# A nanobody against a Gemmatimonadota four-helix bundle

The nanobody covers a helical surface of a four-helix bundle protein from a Gemmatimonadota bacterium, where acidic and basic side chains surround a few hydrophobic ones. All structures and binding outcomes here are computer predictions, not measurements.

Target: MPSYERFAAWKRSYELVLALYDATDEFPKNELYGLTSQTRRAGFSVVANIAEGSAKRGGREFARYLDIALGSLTEIEVALRLARDRGYVTNERWAELERLRNHAGVLTWRLYRAIRDGRRDQ

Starting nanobody: EVQLVESGGGLVQPGGSLRLSCAASGFTNNSGLMAWFRQAPGKEREGVSGISIVLGDTYYADSVKGRFTISSDNAKNTVYLQMNSLRPEDTAVYYCARTRYYIGETLDPSKYAYWGKGTLVTVSS

Predicted starting complex, target first:
Amino acid sequence: MPSYERFAAWKRSYELVLALYDATDEFPKNELYGLTSQTRRAGFSVVANIAEGSAKRGGREFARYLDIALGSLTEIEVALRLARDRGYVTNERWAELERLRNHAGVLTWRLYRAIRDGRRDQ
Amino acid sequence: EVQLVESGGGLVQPGGSLRLSCAASGFTNNSGLMAWFRQAPGKEREGVSGISIVLGDTYYADSVKGRFTISSDNAKNTVYLQMNSLRPEDTAVYYCARTRYYIGETLDPSKYAYWGKGTLVTVSS
């Protein structure tokens, strides 16, 4: 089992990314290199940074990657809001996606704090 | 065409065991949740247990915790429900269901998009 799979933050973010790919398949084709691409890139950035950070030596580096992942989760929030306001997703689908994003965000933030708090206790 | 086909139901005495299977076919990706629901005569359909298809996290209704175990074999696109220490109140038609997307862990039947036809489990002396 890959080491990053032991983190709930990674697992919930991976499921979010799968849901984002499903949702962005429904976006207009003229968004393929616009909002579709940007949403998918941000989703991948979350899971990739959690995984990469977990492989680094030391909590200082892991925290840096987790901070990047948190920024990408905020980028997804903006993308989902725009998709809803443009009518690319229904209000119900937006709420489902935003719930997944928020859950991944809470877990990633808690992991970030746990890593930083561990460094502070040393 | 997407299909969910349950099997393994039957008649069993109280305290006995059964193993249900749900074979999934026609799905183009492995995202989302699969779950077991049950409906006894005269009662509402209720959630029993679920599993994240991709990552394998499991969850259970309080009434079955410690007695039932959900598992999956993703190579076979099959989900199992091992039911131990069966009681007469476990008698129901058991349904396999799947969400369209991952939507967070839930046993709310209104969140599941695909349903099997069900398999009858009878627990009786």

Numbering is sequential along each chain. The binder's CDR1 initially meets target D22, while CDR2 covers the stretch from K11 to L18. CDR3 spans E15 and D22 on one side and R93, E96 and L100 on the other. Each step modifies the best design so far, the current lead, and is compared with it.

## Step 1: D57F + I103S

D57F in CDR2 with I103S in CDR3 is predicted to be damaging. Binder D57 forms salt bridges with target K11 and R12, which phenylalanine cannot do, and I103 rests against target E96. The mutant has no reliable modelled placement, and the pair is dropped.

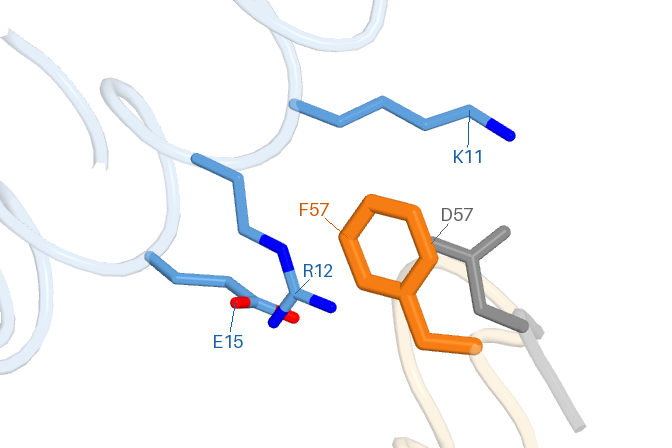
D57F near target K11, R12 and E15, with the old side chain gray, the new one orange and target residues blue. Dashes in these pictures mark polar contacts in a single prediction; the text goes by what most predictions agree on, which may be fewer bonds.

## Step 2: I53P

With I53P in CDR2, predicted affinity holds level. Neither isoleucine nor proline makes lasting contact with the target, which may explain the tolerance. The current lead keeps I53.

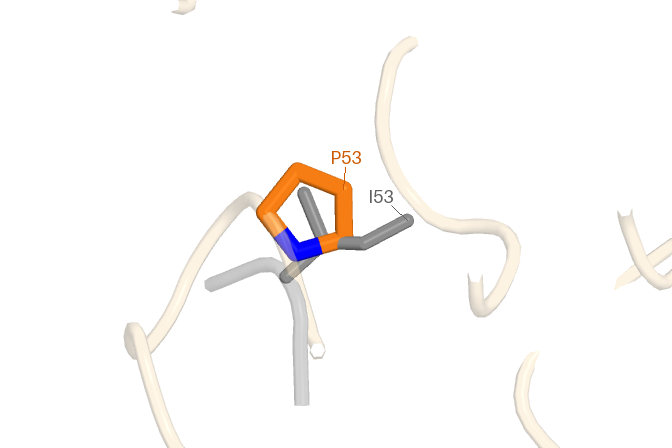
I53P, with no target residue close enough to draw.

## Step 3: D57G + Y102V

Combining D57G with Y102V in CDR3 is predicted to diminish binding sharply. Glycine removes the acid, and valine cannot reproduce the tyrosine's hydrogen bond to target E15 or its long reach toward L100. The docking becomes uncertain, and neither mutation is kept.

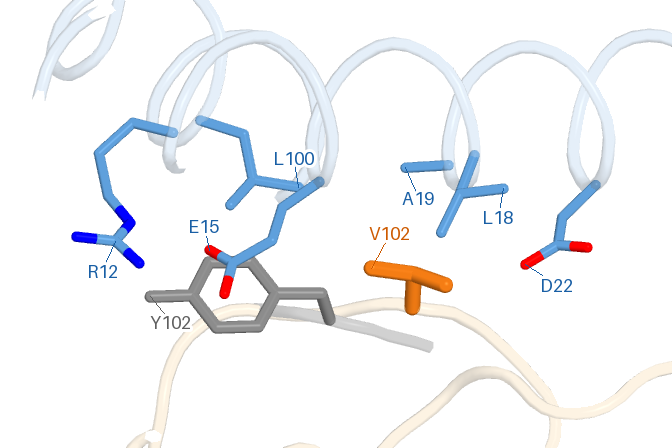
Y102V among target E15, L18, A19, D22 and L100.

## Step 4: Y101W

Y101W in CDR3 is predicted to be tolerated, without benefit. Tryptophan lies against target D22 and R93 as tyrosine does and adds a hydrogen bond to E96, while binder I103 loses its contact there. These effects may cancel; Y101 stays.

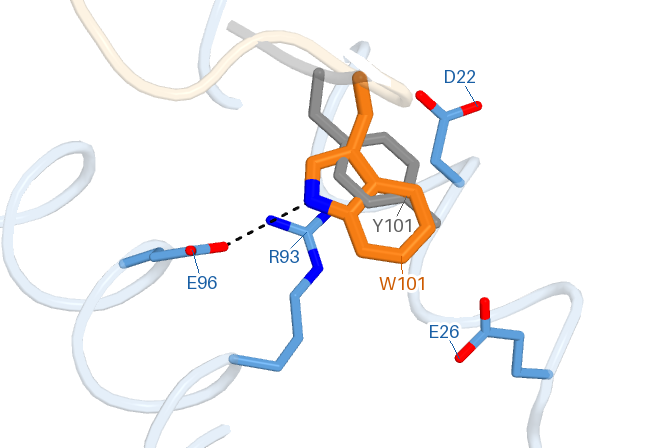
Y101W beside target D22, E26, R93 and E96.

## Step 5: S52F + V54T

The modelled interaction gets weaker with S52F + V54T in CDR2. Phenylalanine cannot replace the serine's hydrogen bond to target E15, and threonine makes a position facing target Y14 and L18 more polar. Either could matter, but no trustworthy complex emerges. Both are discarded.

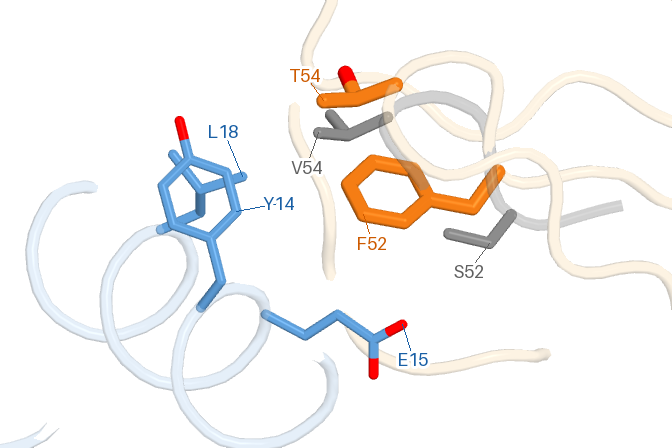
S52F and V54T near target Y14, E15 and L18.

## Step 6: D57Y

Predicted affinity falls with D57Y alone, so it is rejected. Tyrosine is bulky and uncharged, and the model cannot place the binder with confidence. Losing the salt bridges to target K11 and R12 is the likely cause.

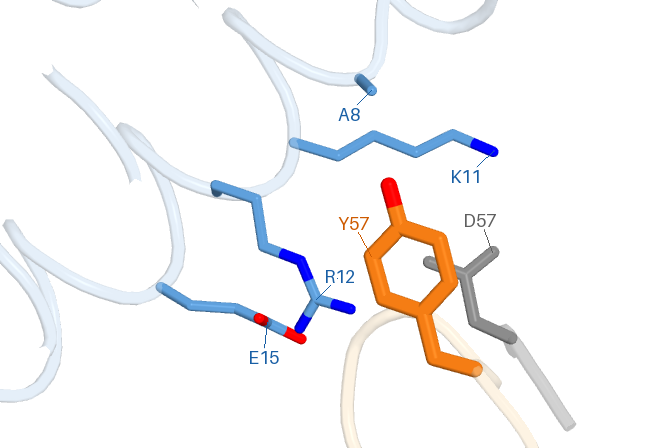
D57Y near target A8, K11, R12 and E15.

## Step 7: N29Y + D57F

N29Y in CDR1 together with D57F is predicted to diminish binding. Binder N29 has no persistent target contact to lose, so suspicion falls on the missing acid, although the uncertain docking cannot confirm this. The current lead stands.

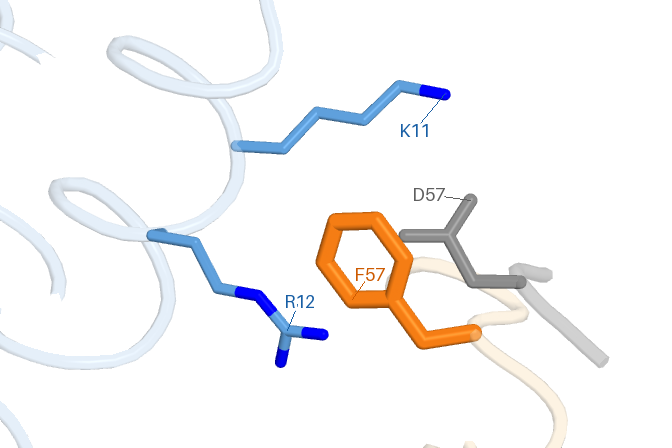
D57F beside target K11 and R12.

## Step 8: D57Q + Y101W

For D57Q + Y101W, the modelled interaction gets weaker and the pair is dropped. No dependable binding geometry is found. Since Y101W alone is tolerated, glutamine is the likelier culprit, suggesting that polarity without charge is insufficient opposite target K11 and R12.

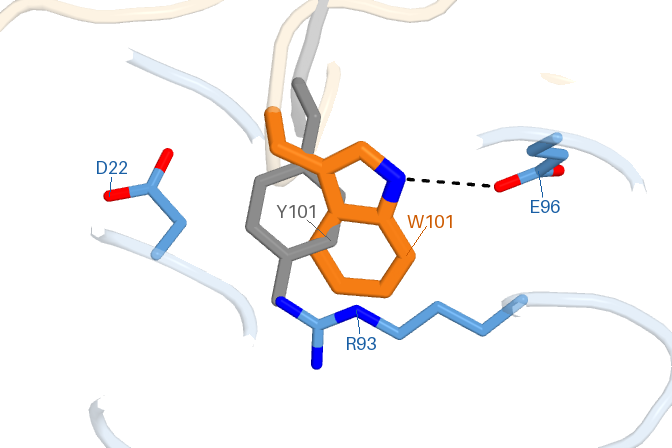
Y101W beside target D22, R93 and E96.

## Step 9: N29K + D57E

Predicted affinity rises with N29K + D57E. Where asparagine made no steady contact, lysine forms salt bridges with target D22 and D25. Glutamate preserves the bridges to K11 and R12, though it approaches the like-charged E15, and binder I103 slips away from E96. The new charge pairing plausibly helps, but the mutations are not separated. Both enter the current lead.

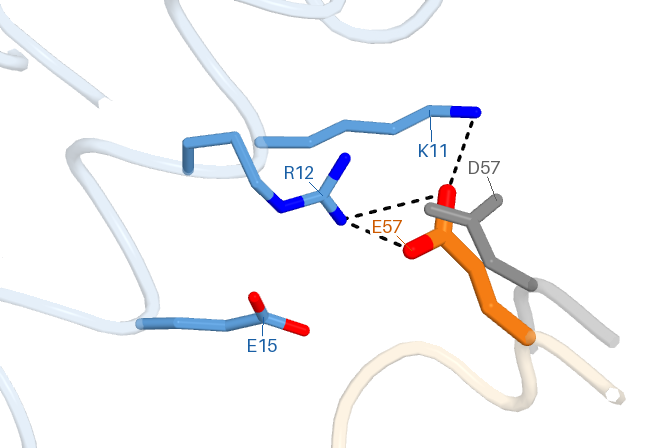
D57E beside target K11, R12 and E15.

## Step 10: Y102S + I103V

Y102S + I103V is predicted to be advantageous and is carried forward. Tyrosine contacted target E15 and L100; serine instead sits against L18 and A19, hydrogen bonds to the E15 backbone and uses its own backbone to bond with D22. Valine, like isoleucine, only grazes the target.

Binder Y101 gains a hydrogen bond to target E26, and binder K111 a salt bridge to E96, while S31 loses its bond to D22 and V54 its contact with L18. The smaller side chains may let CDR3 settle differently.

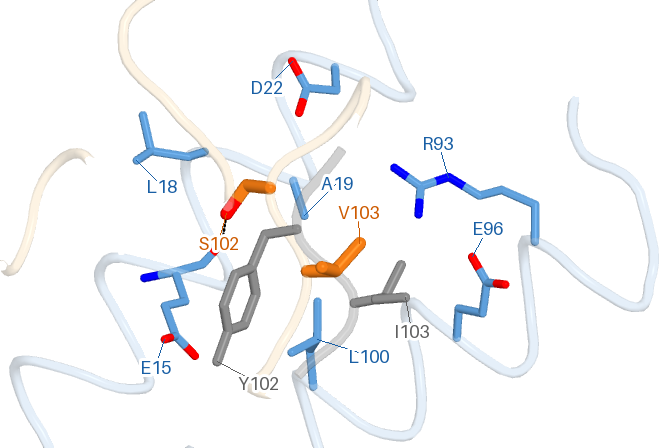
Y102S and I103V among target E15, L18, A19, D22, E96 and L100.

## Step 11: S31D + E57D

S31D in CDR1 plus the reversion E57D is predicted to be damaging. D57 still pairs with target K11 and R12, and D31 touches L18 more than serine did. However, binder Y101 loses its bond to E26, and S102 loses its L18 contact and D22 bond. An added acid near target D22 may disturb that region, though the reversion could contribute. Neither is retained.

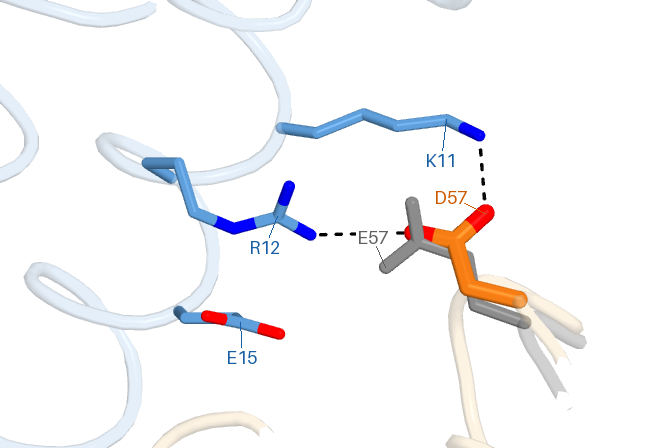
E57D beside target K11, R12 and E15.

## Step 12: L55I + V103Q

Predicted affinity falls steeply with L55I in CDR2 and V103Q in CDR3. Isoleucine meets target K11 and E15 as leucine does, and glutamine, like valine, only brushes E15 and L100. The contacts do not explain the loss. The current lead is unchanged.

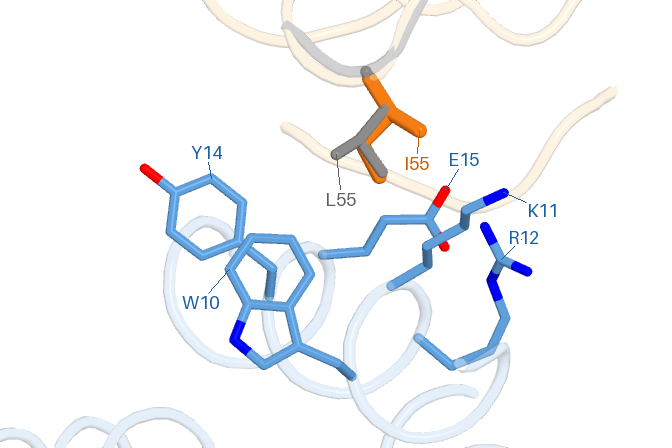
L55I near target W10, K11, Y14 and E15.

## Step 13: Y101H + V103T

Y101H + V103T leaves the modelled interaction about as strong as before. Histidine keeps a ring against target D22 and R93 but lacks the bond to E26, suggesting that bond is dispensable. Threonine remains peripheral, like valine. The pair is not adopted.

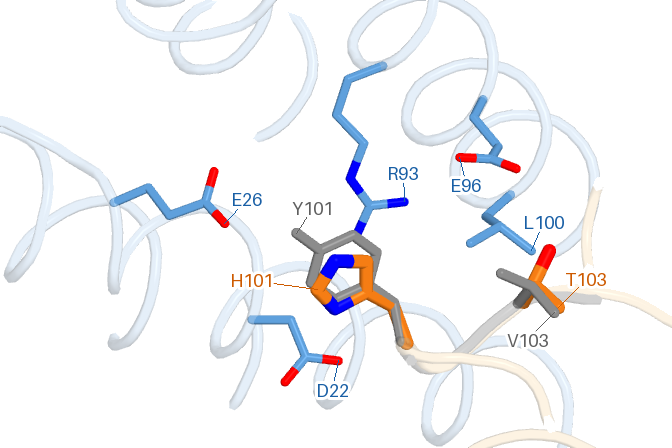
Y101H and V103T near target D22, E26, R93, E96 and L100.

## Step 14: S102Q

S102Q is predicted to boost binding and joins the current lead. Glutamine gives up serine's bond to the target E15 backbone but lies along E15, L18 and A19, keeping the backbone bond to D22. Binder V103 and the G104 backbone now engage target E96, while K111 loses its bridge there. A longer, flexible side chain may fill this surface better.

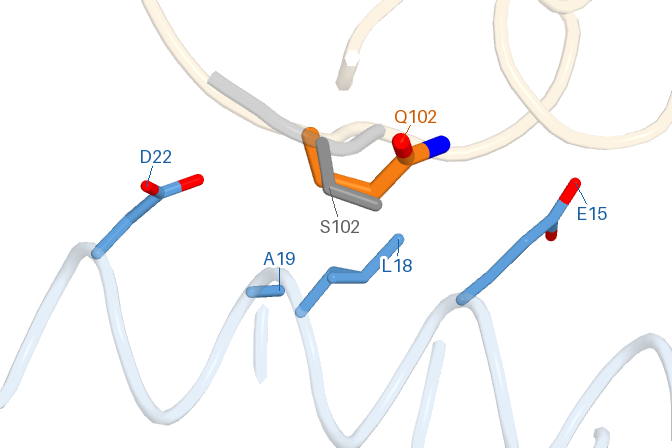
S102Q against target E15, L18, A19 and D22.

## Step 15: L55F

The modelled interaction gets stronger with L55F, which is kept. Phenylalanine retains leucine's contacts with target K11 and E15 and extends to W10 and Y14, so broader aromatic packing probably explains the gain. Binder K111 regains its bridge to E96, while the K29–D25, S31–L18 and G104–E96 contacts with the target disappear.

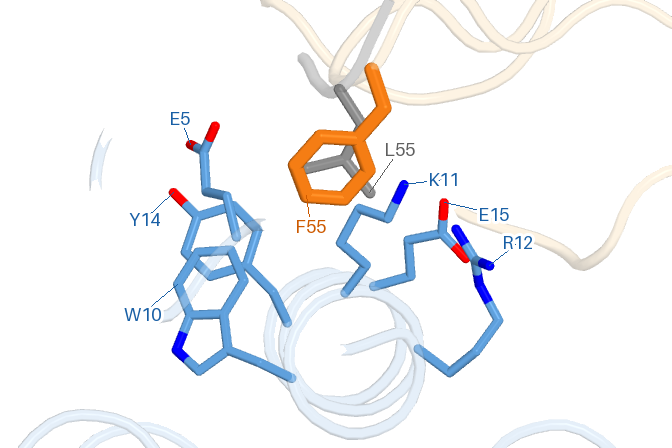
L55F against target W10, K11, Y14 and E15.

## Step 16: E57Q

With E57Q, predicted affinity falls. Glutamine is similar in size and removes the like-charge approach to target E15, but it forfeits the K11 and R12 salt bridges and merely skims R12. The attraction apparently outweighs the repulsion, and E57 stays.

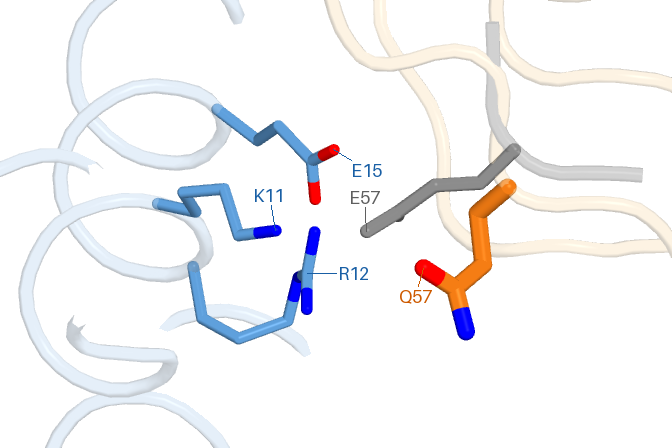
E57Q beside target K11, R12 and E15.

## What the target wants

The best design, from step 15, carries N29K + L55F + D57E + Y102Q + I103V. Its modelled interface is confident, and its predicted binding is far stronger than the starting nanobody's.

Final nanobody: EVQLVESGGGLVQPGGSLRLSCAASGFTKNSGLMAWFRQAPGKEREGVSGISIVFGETYYADSVKGRFTISSDNAKNTVYLQMNSLRPEDTAVYYCARTRYQVGETLDPSKYAYWGKGTLVTVSS

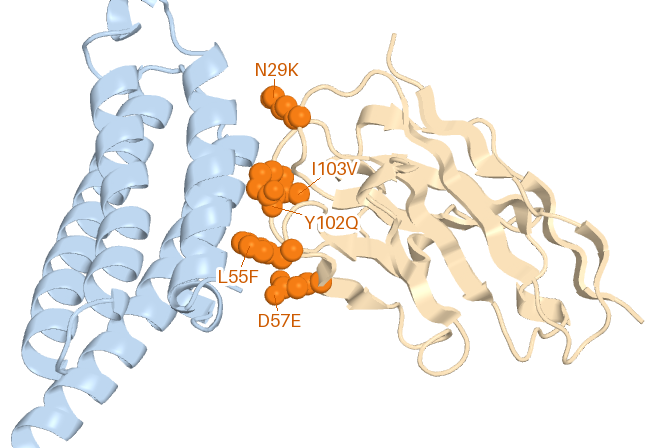
The final complex, with the target pale blue, the binder pale orange and side chains that differ from the start as orange spheres.

The predictions favor an acid at binder position 57, facing target K11 and R12, and phenylalanine at 55, against W10 and Y14, with V54 alongside. At 102 they favor glutamine across target E15, L18 and A19. Position 101 accepts different rings against D22 and R93, and valine suits 103, though it is never tested alone. Binder lysines at 29 and 111 complement target D22 and the E92/E96 patch, respectively.

Above all, avoid neutralizing position 57: every design that does so loses predicted affinity. S31D + E57D, S52F + V54T and especially L55I + V103Q are also disfavored, although the responsible mutation in each pair remains unresolved.